# Tuning a minibinder against a DUF1905 protein

The starting design is a 76-residue helical minibinder that rests mainly its first two helices against a DUF1905 domain-containing protein from Sphingomonadales.

Target: MSDDAYATTTTLWRWSGGANGGDWFFVTVDGEVGEALSATALMHRLETGRRAGWGSVKVTVQVGETEWRTSAFPSKERGWMVPIKASVRKAEGLIEGEAFALQLKF

Starting binder: QKFAFDLDNLSKRQYDRVLAIIAAFAELDDDEEEERGLDILDERDEEVVEEVGDILSKYGPDAKKYVRRFIRYFNQ

A model of the two together, with the target as the first chain:
């Protein structure tokens, strides 16, 4: 029942909300890690008899020295998405379009 | 009726509203508060979720105080 840890290299992508909204940032997680997220979501559905809220998987994320909890969200169009909050981006000096290492546990 | 979230079946406008919710809740400093807020919304009617999404998409970073107020209200 322990969480498995997965490592990947990813880049930030920007999403802008409405006319007065600011910019928000996500990463896409695909490949082996994305498949593991999908399997976890399916297992949760089978165990509970219902889809977990939002179809999401709760994850622990580590980038550099920073570790926090959030959720990964599915999308056919984008794959699995993980939001990267401003405090982490600032603390780790993450730059849109520049690759960085990310570890997920779930 | 509980809102059935399937990101793949939403219109573009609904999708943008859901992303605004996800992003705004993710900006909370308290990881447990984020998780609880999303769980609260998952249990609400479509109308409530869409209204919250409209607010968050319109106000961006300023909407975080509304998110915290919303979560506190439902935790009482």

On helix 1, binder L19, I22 and A23 meet a largely aromatic patch made of target W15, W24, F26, F73 and M81. Around it, acidic binder side chains pair with target R51, K58, K85 and R89. All structures and binding effects here are computed rather than measured, so they may be mistaken.

Each candidate mutates the template, meaning the best design so far. Residues belong to the binder unless marked as the target's.

## 1. Is A4N/V18A/E34Q/S57K something I'd regret ordering?

Prediction: No, it improves binding and becomes the template.

S57 has no steady contact, whereas K57 lies against target W15 and G17 and hydrogen-bonds to that glycine's backbone. A18 still meets target W54, Q34 keeps the hydrogen bond to target T70, and N4 stays unengaged. The lysine's reach may outweigh the salt bridges lost elsewhere, but its effect isn't isolated.

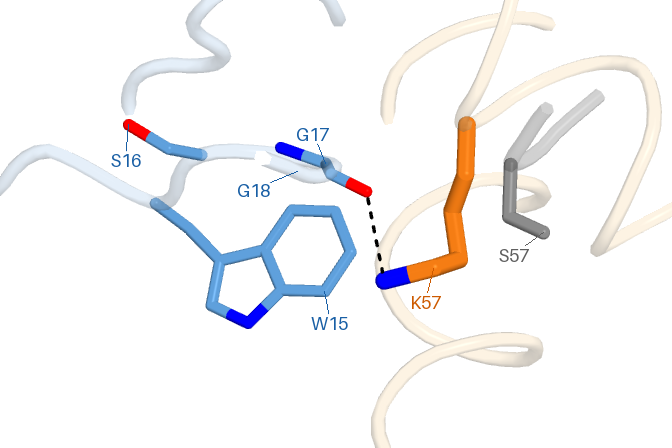
S57K beside target W15 and G17, with the old side chain gray, the new one orange and target residues blue. These views use one predicted model apiece and draw its polar contacts as dashes; only those that persist from model to model count as bonds in the text.

## 2. How would you describe the impact of A23G/D42A on binding?

Prediction: Positive, most likely, so both mutations carry forward.

G23 gives up alanine's packing against target W24 and F26, while position 42 only grazes target G53 and W54 either way. L38 gains a backbone hydrogen bond to target W54, though A18 loses its packing there. Smaller residues may let the helices settle differently.

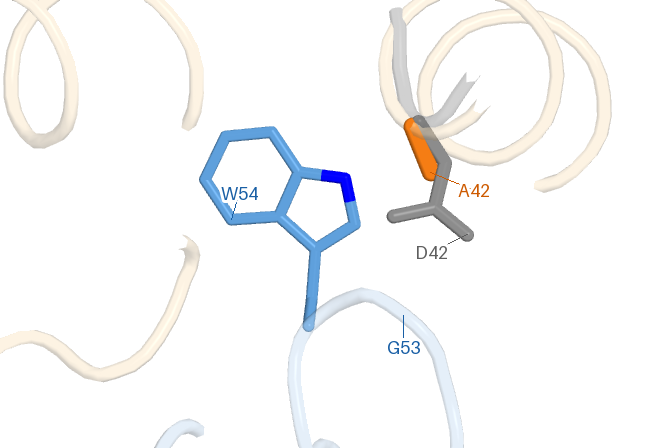
D42A near target G53 and W54.

## 3. Does L56M/K57T improve complementarity at the interface?

Prediction: No, binding is about unchanged, and the template stays.

M56, like leucine, merely brushes target W24. T57 still touches target G17 but loses the hydrogen bonds and the contact with target W15. New packing between L41 and target W54 may compensate.

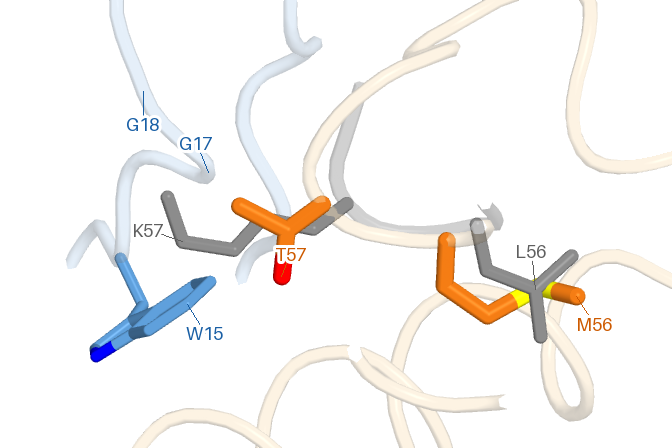
L56M/K57T with target W15, G17 and G18.

## 4. Does D8R compromise binding?

Prediction: It doesn't; it strengthens it, and R8 joins the template.

D8 hydrogen-bonds to the backbone of target K76. Arginine instead bonds to the backbone of target S75, E77 and G79, and neighboring L7 gains packing against target F73 and P74. A long side chain that donates hydrogen bonds seems to suit this stretch of the target.

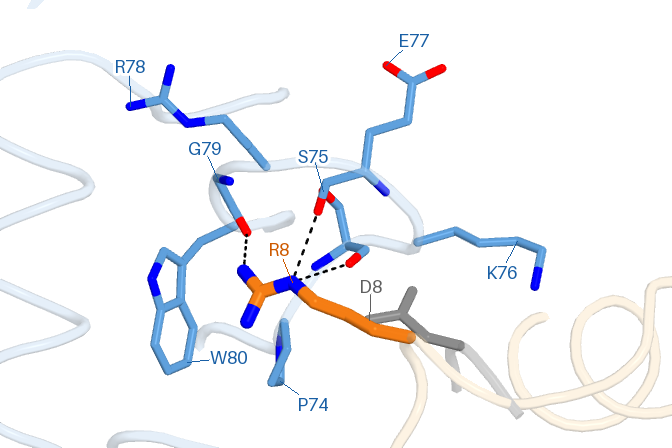
D8R along target residues P74 through W80.

## 5. Should A24L/Q34R bind worse than the template?

Prediction: Yes, far worse.

R34 trades the hydrogen bond to target T70 for one to the backbone of target R69, and sits near target K85, where the positive charges may repel. L24 touches target W24, as alanine does. Either mutation could be responsible.

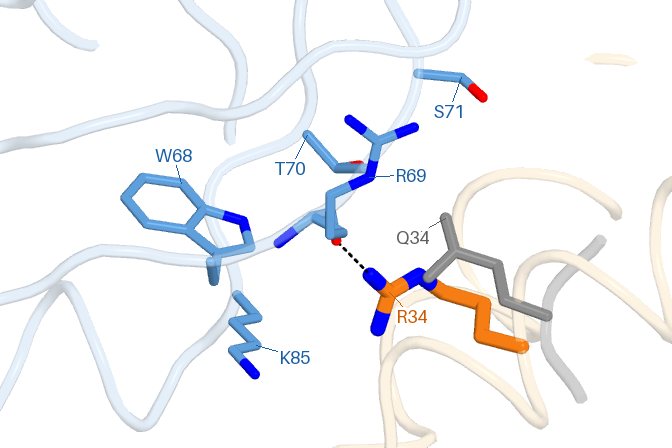
Q34R among target R69, T70 and K85.

## 6. Is A24L alone an upgrade?

Prediction: No, a downgrade.

Leucine keeps the contact with target W24, but L19, I22 and Q34 lose theirs with target F26, P83 and T70, respectively. Although other contacts form, the extra bulk may nudge helix 1 out of its seat.

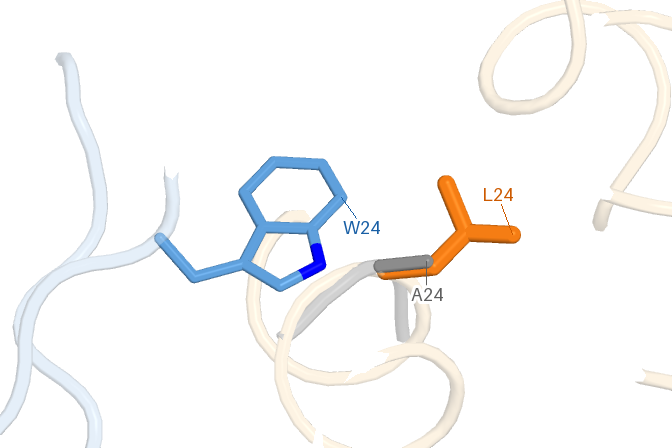
A24L beside target W24.

## 7. Would I regret ordering Y15E?

Prediction: Probably; binding gets worse.

Y15 lies against target K76 and M81. Glutamate replaces that packing with a hydrogen bond to target S75 and a salt bridge to target R78, while L7 and R8 lose contacts. The new polar links apparently cannot replace the ring.

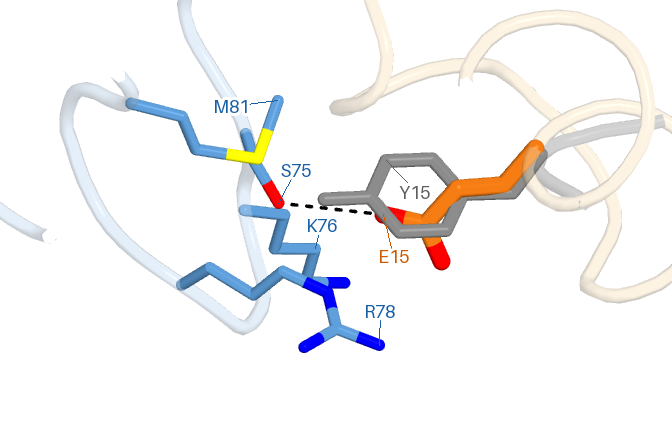
Y15E with target S75, K76, R78 and M81.

## 8. What impact does R8D/K58Y have on binding?

Prediction: Negative, most likely.

Binder position 58 hardly reaches target N20 and G21 with either side chain. Restoring D8 removes arginine's hydrogen bonds, and L7 lets go of target F73 and P74. This mirrors candidate 4, making R8D the likelier cause.

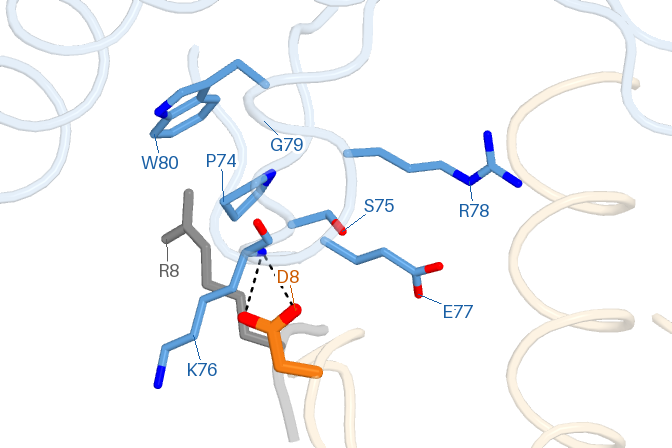
R8D along target residues P74 through W80.

## 9. Does L19I/K57H make the interface fit better?

Prediction: No, binding worsens.

I19 keeps target W15, F26 and M81 but loses target W13, perhaps because isoleucine branches closer to the backbone. H57 retains lysine's contacts with target W15 and G17. The binder's opening loop also sheds contacts, and the two mutations' effects can't be separated.

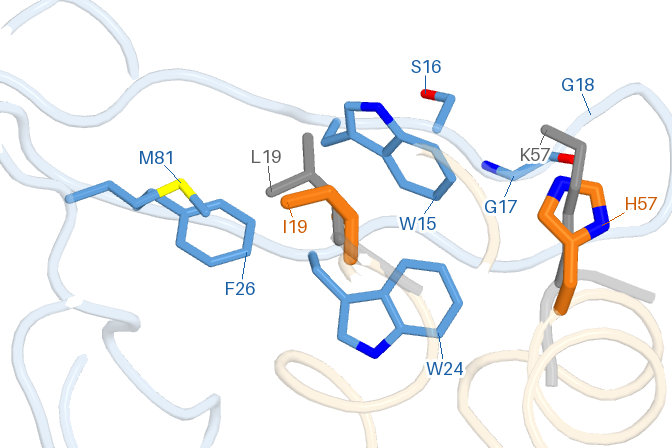
L19I/K57H with target W15, G17, F26 and M81.

## 10. Is binding compromised by Y15F/A24L/L38Y/Y73K?

Prediction: No, binding is about the same, and the template stays.

F15 rests on target S75 and M81, and L24 on target W24. Y38 keeps target F73 but swaps target W54 for target S71, while K73 makes no steady contact. The binder shifts, pairing D6 with target R51. This rearrangement may offset the cost of A24L.

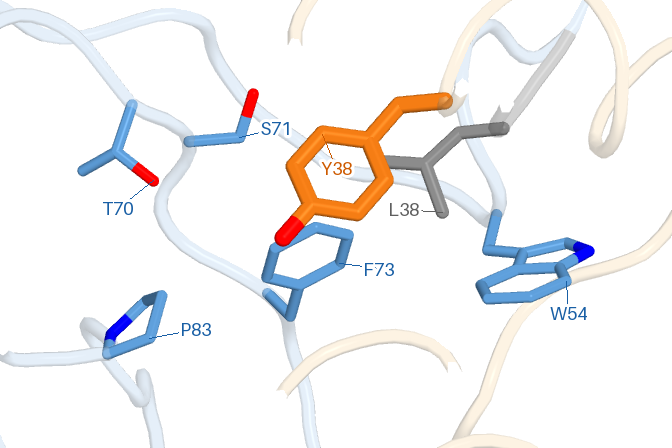
L38Y among target W54, S71 and F73.

## 11. Should we expect D31E/K58E to bind worse than the template?

Prediction: Yes, worse.

E31 preserves the salt bridge to target R69 and adds a bond to its backbone, while binder E58 stays peripheral. These local contacts don't explain the decline, though farther away R8 loses hydrogen bonds and L19 loses target W13.

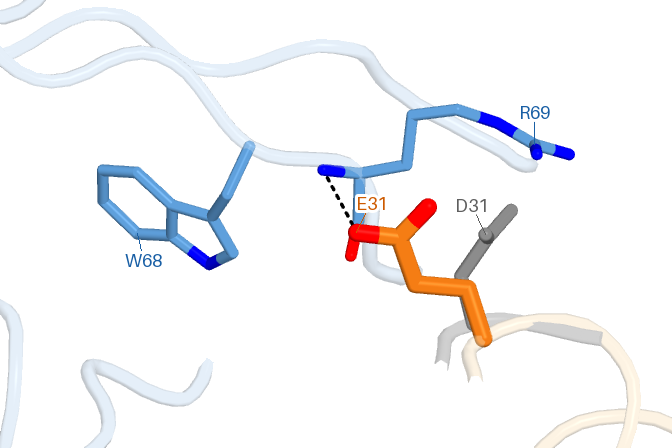
D31E beside target W68 and R69.

## 12. Does R8E/G23A count as an upgrade?

Prediction: No, a downgrade.

E8 falls back to the contacts aspartate makes with target S75 and K76. A23 regains packing against target W24 and F26, but A20 loses its backbone hydrogen bond to that tryptophan. Even a methyl group may act as a wedge here, although losing arginine could explain the result too.

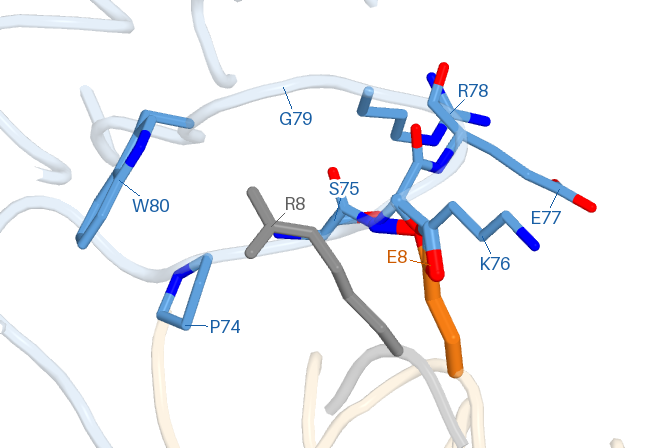
R8E along target residues P74 through W80.

## 13. Is Y15F/E35D an order I'd regret?

Prediction: No, it improves binding and becomes the template.

Without the hydroxyl, F15 leaves target K76 for target S75 while staying against target M81. The shorter D35 keeps the salt bridge to target K58. R8 now packs against target S75 but loses hydrogen bonds, so the contacts offer no clear reason for the gain.

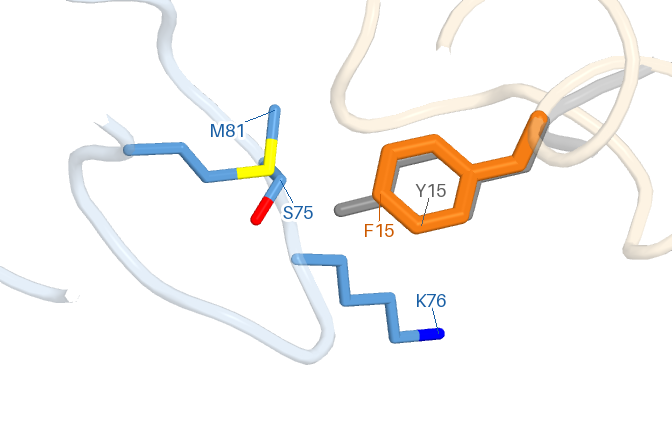
Y15F with target S75, K76 and M81.

## 14. How does A20G/A24L affect binding?

Prediction: Very negatively, most likely.

G20 keeps the backbone hydrogen bond to target W24 but has no methyl group to lay against target W15. L24 still meets target W24, while A63 loses it. Lost packing, glycine's flexibility and leucine's bulk may all contribute.

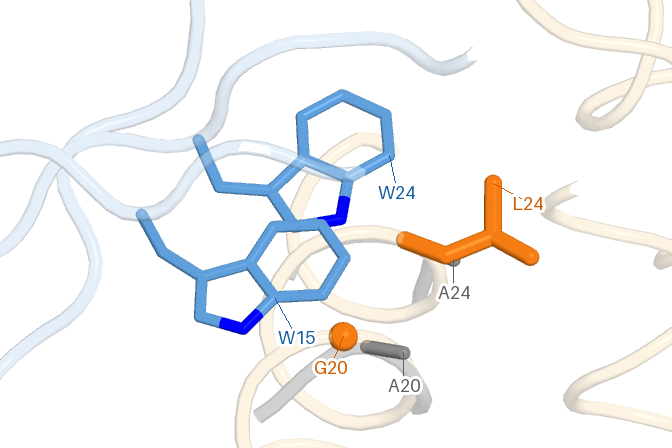
A20G/A24L beside target W15 and W24.

## 15. Does D16P/I21T/A26M/E27D improve complementarity?

Prediction: No, binding worsens sharply.

P16 loses the hydrogen bond to target W15, and proline can distort a helix. T21 scarcely reaches target W54, and the shorter D27 loses target K85 and A86. M26 still touches target P83. With so many losses, no single mutation can take the blame.

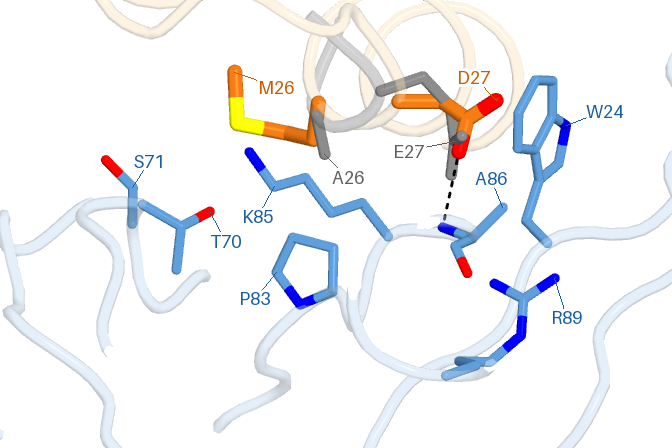
A26M/E27D with target W24, P83, K85 and A86.

## 16. Does G23A/D31E compromise binding?

Prediction: Yes, binding is compromised.

E31 keeps the salt bridge to target R69. As in candidate 12, A23 presses on target W24 and F26 while A20 loses its backbone hydrogen bond. That fits the wedge idea, though D31E also appears in an earlier setback.

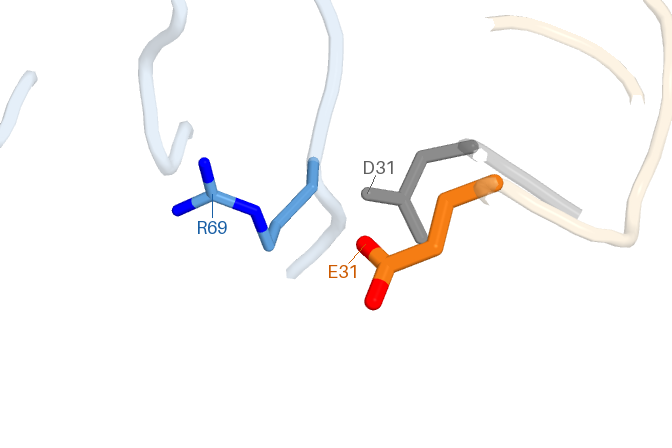
D31E beside target R69.

## 17. Should D29E/L38M bind less well than the template?

Prediction: Yes, far less well.

E29 loses aspartate's salt bridge to target K85. M38 still lies against target W54 and F73 but lacks the backbone hydrogen bond, and D31 loses its salt bridge to target R69. Preserving charge and hydrophobicity is apparently not enough when side-chain geometry changes.

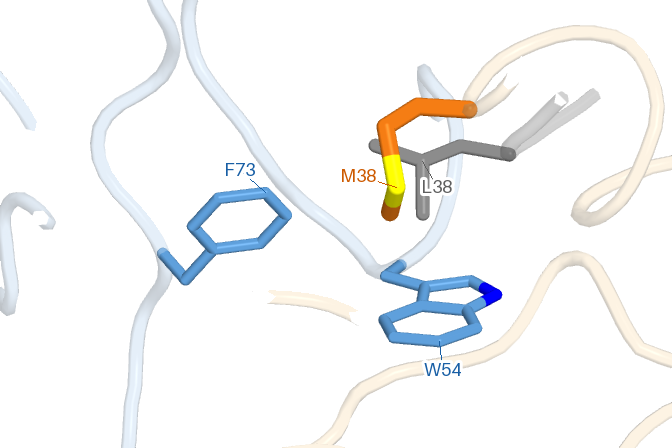
L38M with target W54 and F73.

## 18. Is D6E/A18G/E27R/D35E an upgrade?

Prediction: No, a major downgrade.

In the template, D6 and D35 pair with target R51 and K58, A18 grazes target W54, and E27 lies against target K85. Arginine at 27 might repel that lysine, but this candidate can't be placed reliably on the target, so its contacts are unknown.

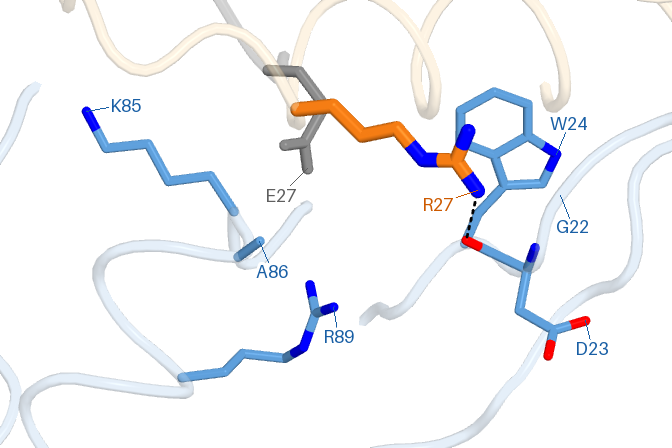
E27R with target W24, K85, A86 and R89.

## What this target wants

The best design is candidate 13, predicted to bind far better than the start, with a confidently modelled interface. It carries A4N/D8R/Y15F/V18A/G23-for-A23/E34Q/E35D/D42A/S57K, the change at position 23 being the A23G of candidate 2.

Final binder: QKFNFDLRNLSKRQFDRALAIIGAFAELDDDEEQDRGLDILAERDEEVVEEVGDILKKYGPDAKKYVRRFIRYFNQ

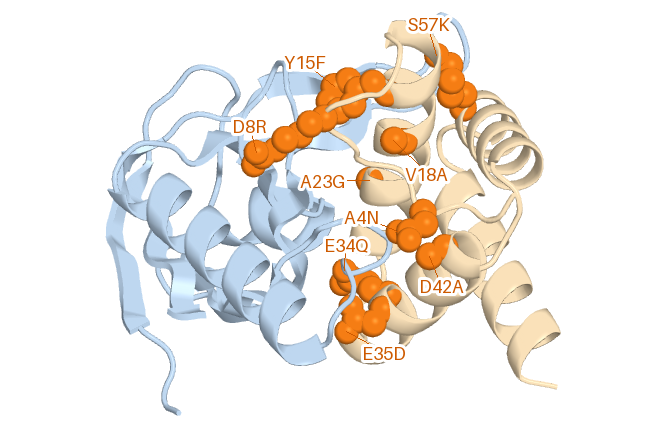
The final complex, with the target pale blue, the binder pale orange and side chains that differ from the start as orange spheres.

The predictions favor a hydrophobic face, with L7, F15, L19, I21, I22 and L38 covering the target's aromatic residues and its M81. Near target W15 and W24, they favor small residues: A20, G23 and A24.

Around that face, they favor arginine at 8 against target P74 through K76, the only gain traced to a single mutation. The preferred design also sets K57 against target W15 and G17, and acidic D6, E27, D29, D31 and D35 beside target R51, K85, R69 and K58.

The predictions argue against acids at 8 or 15 and, in this pose, leucine at 24. Combined mutations suggest more tentatively that arginine at 27 or 34 is best avoided, and that even swapping aspartate for glutamate deserves a check.